Side-chain substitutions in a nanobody against a DUF1127 protein

The target was a DUF1127 domain-containing protein from Cereibacter changlensis: MAYANTTHAAHSGLGDRLGMLVKAVKEALAQRRVFNQTVRELNALTQRELADLGIHRSMITRIATEAAYGK

The starting binder was a nanobody of 125 residues: QVQLQESGGGLVQPGGSLRLSCAASGLTFSDYYMGWFRQAPGKEREFVAMITSNGGGTDYADSVKGRFTISRDNGKNTVYLQMDSLKPEDTAVYYCAATGFYLEGGRARILSGSWGQGTQVTVSS

Predicted complex (target, then binder):
Amino acid sequence: MAYANTTHAAHSGLGDRLGMLVKAVKEALAQRRVFNQTVRELNALTQRELADLGIHRSMITRIATEAAYGK
Amino acid sequence: QVQLQESGGGLVQPGGSLRLSCAASGLTFSDYYMGWFRQAPGKEREFVAMITSNGGGTDYADSVKGRFTISRDNGKNTVYLQMDSLKPEDTAVYYCAATGFYLEGGRARILSGSWGQGTQVTVSS
């Protein structure tokens, strides 16, 4: 009966798709962590400290987005 | 090493225009946010304008919005500041800044800003 082979193939294909999903979730969580940490760290700086880095507070979200997710 | 060279400053009457340029070398220019800051005598350096690495985003200090325009030419490794409707309050040394960041160990690291020597802009009758 192809039932067992269909289950095997579905399990094998499902296992590959689950592995890809787990990898995608791990990447998304890592990206969100970078975003949140970057925002937190830069927002904790004073205006003078930000200026010394050559940035302005209004650009923090753009910087964090680019650092976390690329451009 | 990163080197930034500002040019285009000078003496101009109120209402006049100037275009500043900042030529960059020693960097992959298209990876850097570029900005202009200015410092008047006796004052702290203040933000003027900033542009994203690909030129898709800009921001300006409220005092210059509508009068100044930042732009970049990544093929020439140059950022520009077009200054129109200049006022005496715009008198300052203008500095170009380059700011990079990269991902290391799951954290964004901001490279220390690189600065030019500055170019003097004087708006006086």

The site comprised helical stretches of the target between Val34 and Ala67, together with a loop formed by Gly54, Ile55 and His56. The nanobody's framework lay against this loop, its CDR1 and CDR2 faced the helix beyond it, and CDR3 reached across to target Val34 through Leu42. Residues are numbered sequentially along each chain, without an antibody numbering scheme.

Every structure and outcome described here was computed, and nothing was measured. Each trial altered the best nanobody so far, the incumbent, and was compared with it.

Trial 1 made the CDR3 substitutions F101K and R107K, and the variant was predicted to bind more weakly. Phe101 had packed against target Ile63, Glu66 and Ala67, while Arg107 had lain against target Gln37 and formed a salt bridge with Glu41. The variant could not be placed reliably. Burying a lysine in place of a ring was plausibly the greater cost, since position 107 kept its charge, but the two were not tested apart.

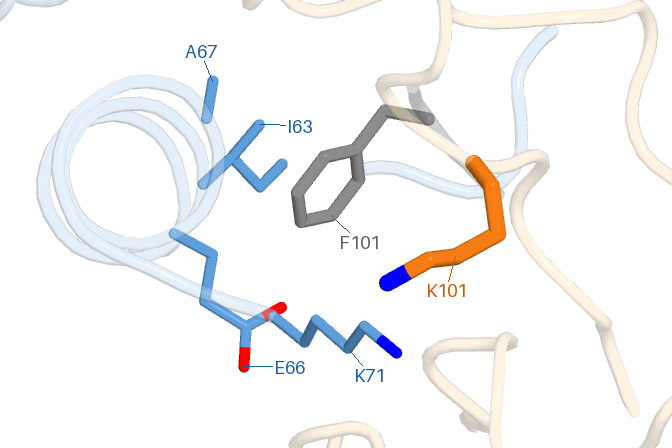
F101K beside target Ile63, Glu66 and Ala67, with the old side chain gray, the new one orange and target residues blue. In every panel, a dashed line is a polar contact in that particular model; a bond that most other predictions lack is treated as absent in the text.

Trial 2 paired S30A with Y33Q in CDR1 and was predicted to bind worse, with no dependable binding geometry. Ser30 had made no lasting contact, but Tyr33 had rested on target Met59, Ile63 and Glu66 and hydrogen-bonded to the glutamate. Glutamine can form hydrogen bonds but lacks a broad ring, which may explain the loss.

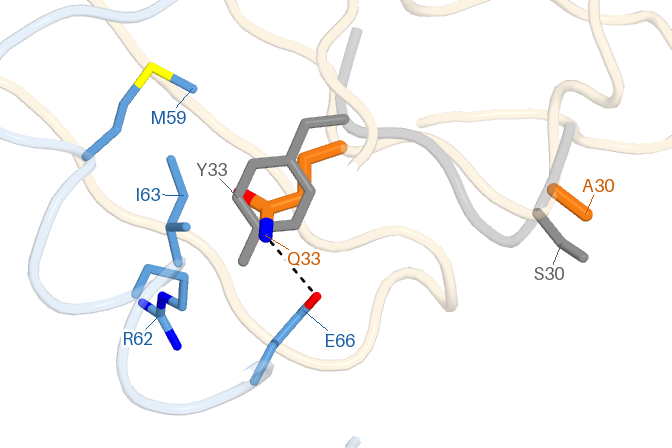
Y33Q and S30A with target Met59, Arg62, Ile63 and Glu66.

In trial 3, S53V in CDR2 and A108V in CDR3 left predicted binding about the same. Valine 53 only grazed target Glu66, as serine had, and valine 108 kept alanine's contact with target Thr38. Target Ile55 merely exchanged the nanobody's Met50 for Ile110 as a partner. The starting design remained the incumbent.

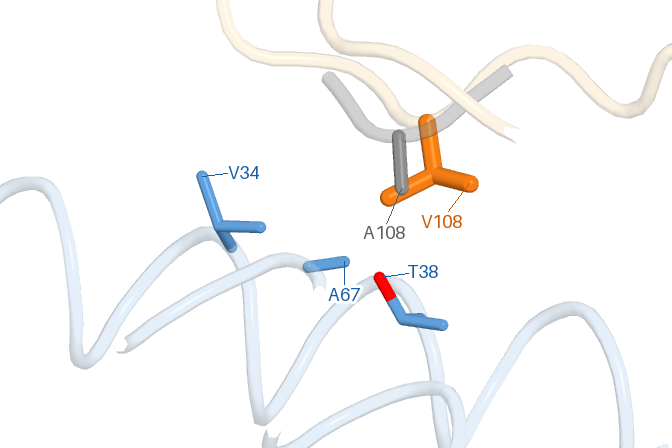
A108V with target Val34, Thr38 and Ala67.

Trial 4 introduced G113W in CDR3, which was predicted to destabilize the complex. Gly113 had just reached target Leu53, and with tryptophan the arrangement of the chains became uncertain. The indole was probably too bulky for this spot.

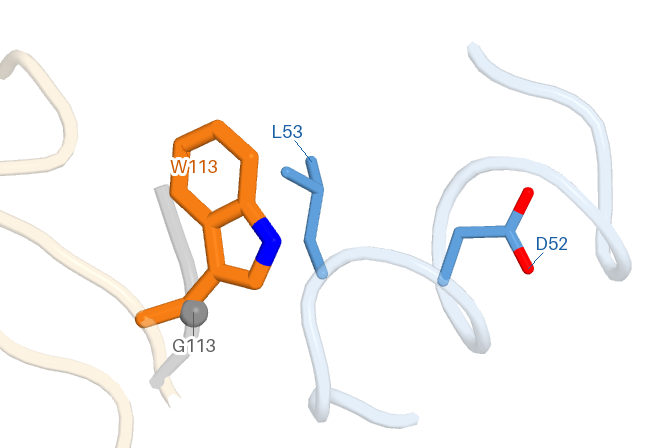
G113W with target Asp52 and Leu53.

Trial 5 combined R107G and I110W, and predicted binding weakened. Glycine could not replace Arg107's salt bridge to target Glu41, and tryptophan may have crowded the space where Ile110 had met target Leu42 and Leu53. No reliable model of the complex emerged, and either change could have been responsible.

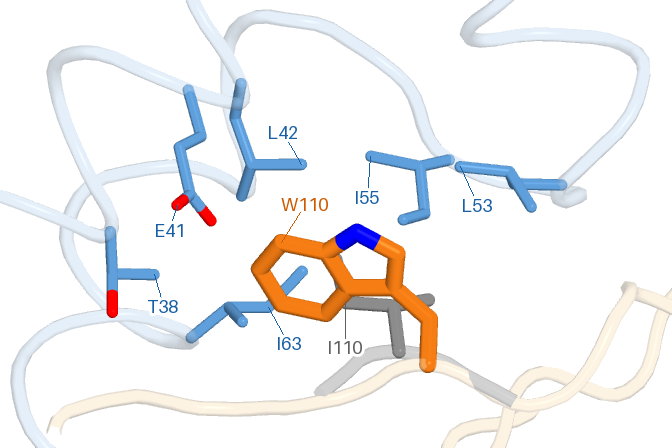
I110W with target Thr38, Glu41, Leu42 and Leu53.

Trial 6 brought G57Y in CDR2 together with A108L, and the pair was predicted to bind more tightly. Gly57 had only brushed target Met59 and Arg62, whereas tyrosine packed against Arg62, an apt partner because aromatic rings interact favorably with guanidinium groups. Leu108 stayed on target Thr38. Although the nanobody's Phe37 left target Ile55 and Phe101 left target Glu66 and Ala67, this variant became the incumbent.

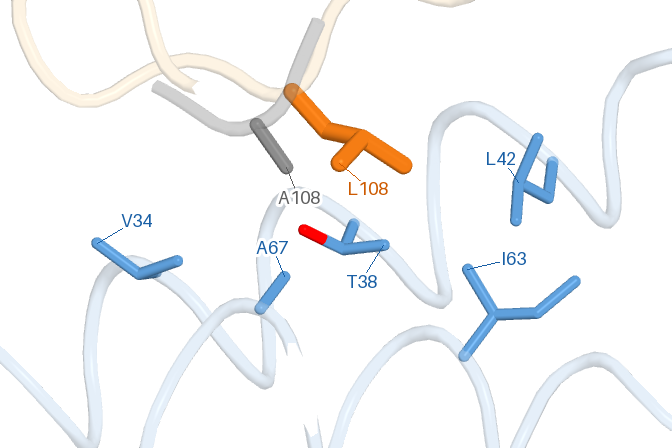
A108L with target Val34, Thr38, Leu42, Ile63 and Ala67.

Trial 7 applied the reversion Y57G along with G100K in CDR3, and was predicted to bind worse. Position 100 had no stable partner as either residue, while position 57 lost most of its contact with target Arg62. The missing ring was the likelier cause, and added contacts from the framework's Phe37 and Trp115 did not compensate.

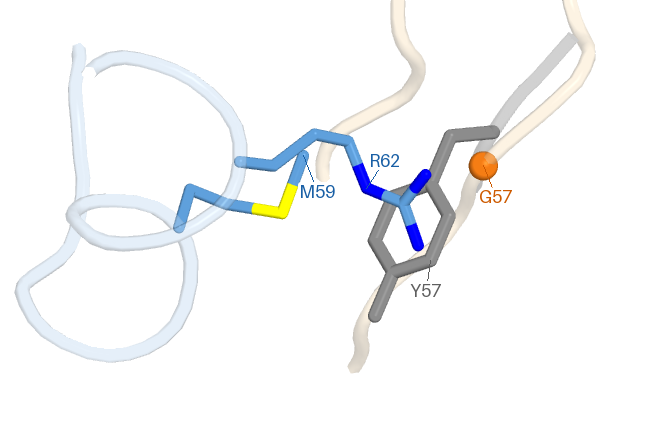
Y57G with target Met59 and Arg62.

In trial 8, D59I in CDR2 and T99P in CDR3 were predicted to destabilize the complex severely. Asp59 had hydrogen-bonded to target Ser58, and Thr99 to the backbone of target Leu53 and Gly54. Their replacements still touched the target, but neither side chain could form such bonds. Salt bridges from the nanobody's Arg45 to target Asp52 and Arg107 to target Glu41 also disappeared, suggesting a wider disturbance.

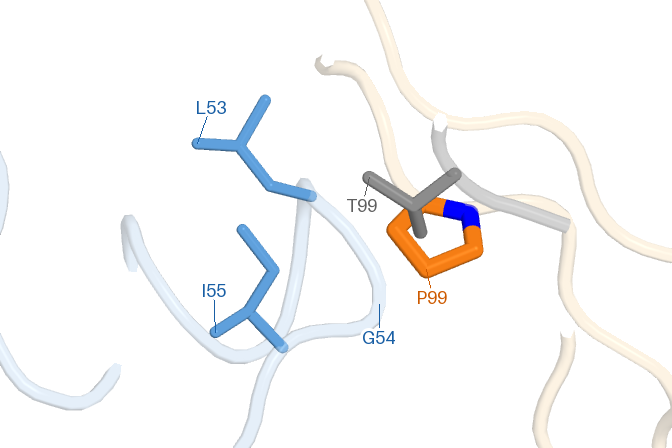
T99P with target Leu53, Gly54 and Ile55.

Trial 9 joined N54G in CDR2 with G113N and was predicted to stabilize the complex. Position 54 stayed clear of the target, but Asn113 packed against target Leu53 and hydrogen-bonded to its backbone. A compact amide seemed to suit a place where tryptophan had not, although N54G may have contributed. The nanobody's Thr52 took over packing on target Glu66 from Tyr33, while Arg45's salt bridge and Thr99's bond to target Gly54 were lost. Both substitutions were carried forward.

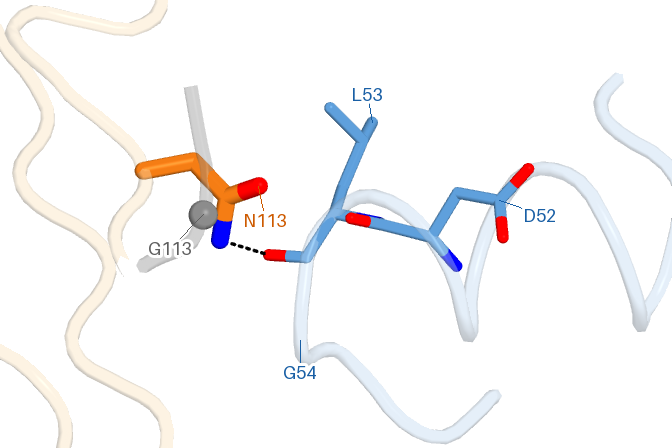
G113N with target Asp52, Leu53 and Gly54.

Trial 10 tested S53P alone, and this nanobody was predicted to bind better. Proline, like serine, hardly reached target Glu66, so its own contacts did not explain the gain. It may have stiffened CDR2 in a useful shape, which valine would not have done. Elsewhere, the nanobody's Phe37 regained target Ile55 and Ile110 regained target Leu53. This became the incumbent.

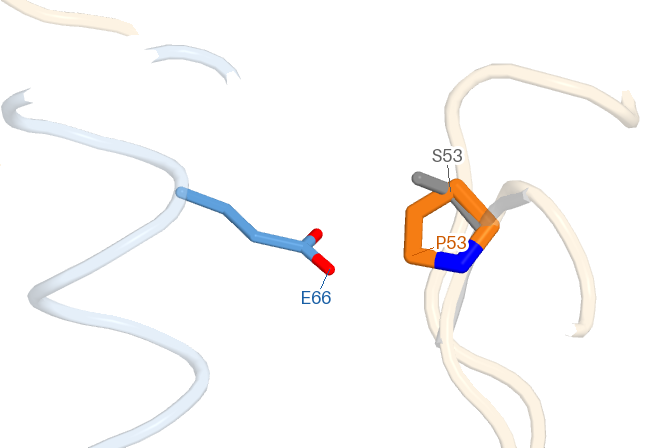
S53P with target Glu66.

With L103G in CDR3, trial 11 was predicted to bind much more weakly. Leu103 had spanned target Val34 and Ala67, and glycine held neither. As the only substitution, it showed the importance of this leucine, probably through hydrophobic burial, though a looser loop could have added to the cost.

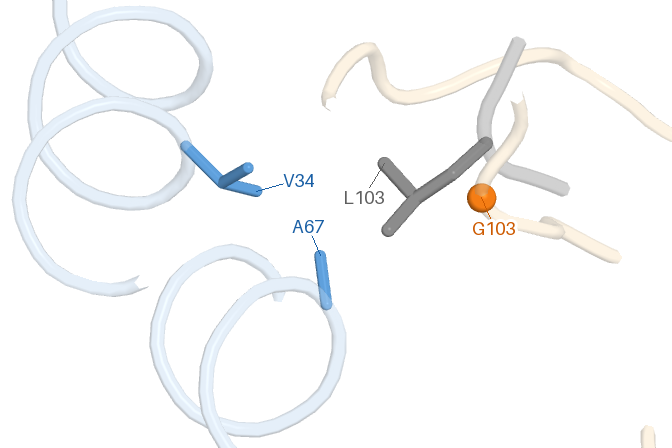
L103G with target Val34 and Ala67.

Trial 12 made G106L in CDR3, with essentially no change in predicted binding. Glycine had skimmed target Val34 and Gln37, whereas leucine packed against target Ala30, Arg33 and Val34. Target Ala67 passed from the nanobody's Leu103 to Leu108. The extra contact at the edge of the site brought no net benefit, and the incumbent stood.

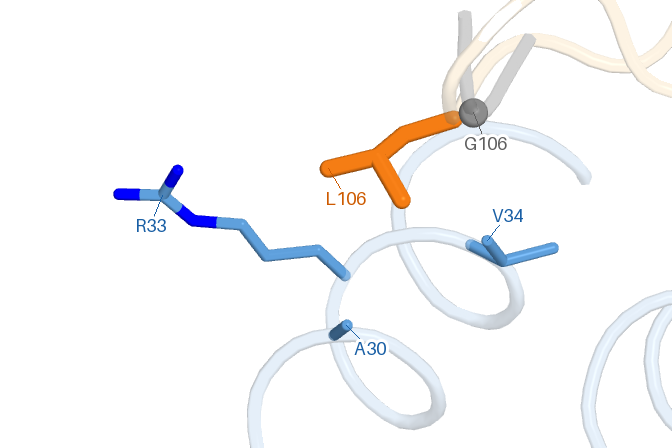
G106L with target Ala30, Arg33 and Val34.

Trial 13 combined G106L with Y102E, and predicted binding again held level. Leu106 met target Ala30 and Val34, and the same exchange occurred at target Ala67. Position 102 did not engage the target as tyrosine or glutamate, which probably explains its tolerance of a charge. Neither substitution was kept.

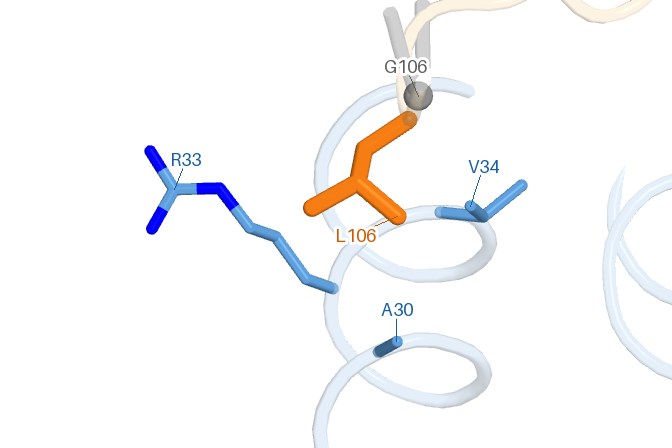
G106L with target Ala30, Arg33 and Val34.

Trial 14 made Y57G on its own, and the variant was predicted to bind far worse. Packing against target Arg62 dwindled to a glancing touch, and the nanobody's Trp115 lost target Asp52. This isolated the value of Tyr57, which the paired changes of trials 6 and 7 had only suggested.

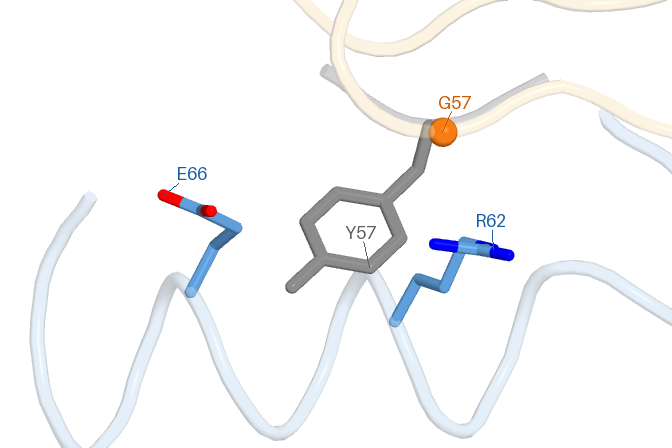
Y57G with target Arg62 and Glu66.

In trial 15, Y33Q with A97H in CDR3 was predicted to bind much worse, and the model no longer settled on a convincing complex. Tyr33 had packed on target Ile63 and hydrogen-bonded to Glu66, while Ala97 had sat at the fringe of target Gly54, where histidine may not have fitted. Both variants containing Y33Q lost ground, but each carried another substitution.

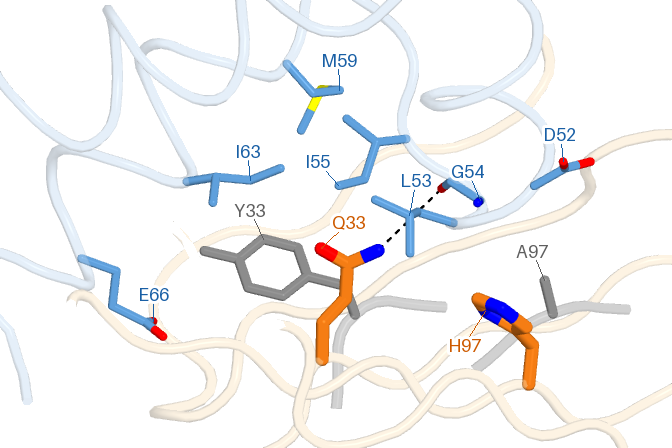
Y33Q and A97H with target Gly54, Ile55, Ile63 and Glu66.

Trial 16 paired M50F in CDR2 with L108P, which together were predicted to destabilize the complex greatly. Met50 had covered target Ile55 and Met59, whereas phenylalanine met Met59 and Arg62. Pro108 added target Gln37 and Glu41 to the contact with Thr38. The nanobody's Asp59 lost its hold on target Ser58 and Met59, and Phe37 lost target Ala51. A rigid ring or a kinked CDR3 may have shifted the binder.

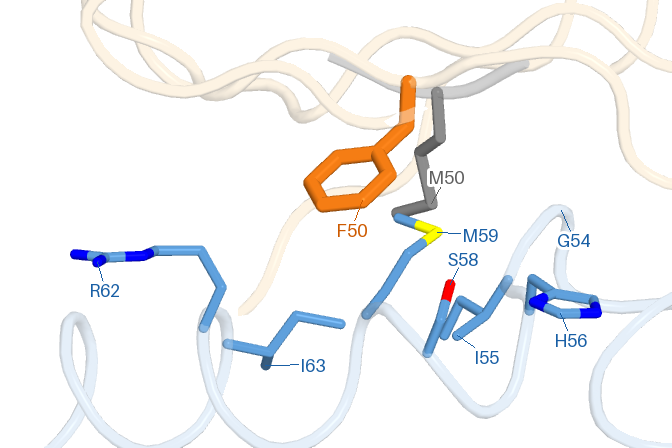
M50F with target Ile55, Ser58, Met59 and Arg62.

Trial 17 made A97G and F101L, and predicted binding was far weaker. Gly97 gave up alanine's marginal contact with target Gly54. Phe101 had bridged target Ile55 and Ile63, but leucine reached only Ile63. The framework's Phe37 also left target Ile55, and Trp115 left target Asp52. Smaller side chains may have underfilled the center of the interface, though their separate effects were unknown.

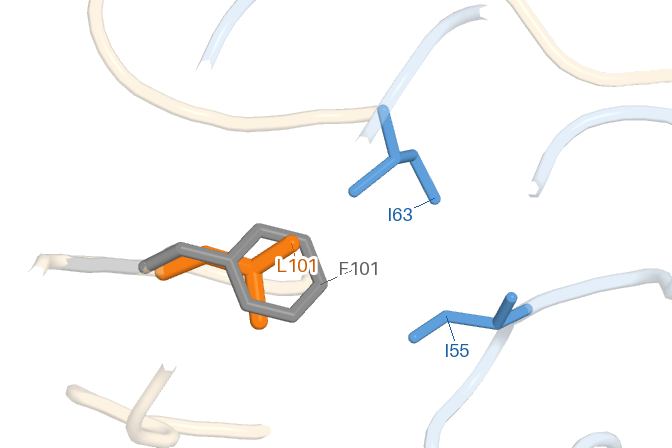
F101L with target Ile55 and Ile63.

The best design was therefore the incumbent from trial 10, carrying S53P, N54G, G57Y, A108L and G113N. It was predicted to bind far more tightly than the starting nanobody, with moderate confidence in the modelled interface.

Its sequence was: QVQLQESGGGLVQPGGSLRLSCAASGLTFSDYYMGWFRQAPGKEREFVAMITPGGGYTDYADSVKGRFTISRDNGKNTVYLQMDSLKPEDTAVYYCAATGFYLEGGRLRILSNSWGQGTQVTVSS

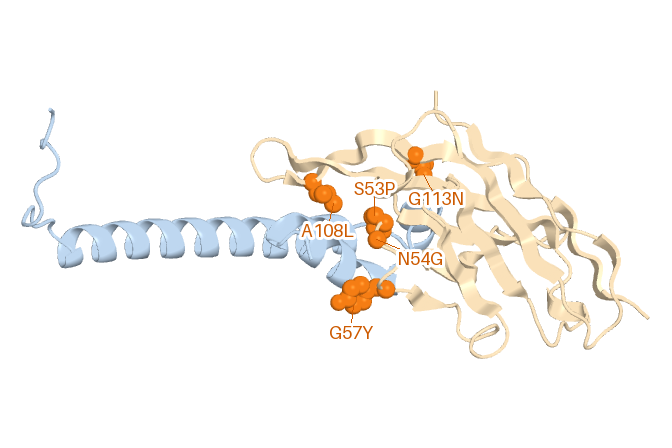
The final complex, with the target pale blue, the binder pale orange and side chains that differ from the start as orange spheres.

For this target, the predictions favored hydrophobic cover over Val34, Leu53, Ile55, Met59, Ile63 and Ala67, with an aromatic ring against Arg62. On the nanobody, the clearest support, from single substitutions, was for Tyr57, Leu103 and Pro53. Paired substitutions suggested keeping aromatics at 33 and 101, flexible Met50, and aliphatic residues at 108 and 110. Framework Phe37, Phe47 and Trp115 covered the target's loop region but were never varied.

The favored polar partners were the nanobody's Thr99 and Asn113 for the backbone of target Leu53, Asp59 for target Ser58, Tyr33 for target Glu66 and Arg107 for target Glu41, although none was tested alone. The predictions argued against trimming the central hydrophobic side chains, removing these polar groups, or placing bulky rings close to target Leu53 and Gly54. Changes at nanobody positions 102 and 106 were tolerated but offered no predicted gain.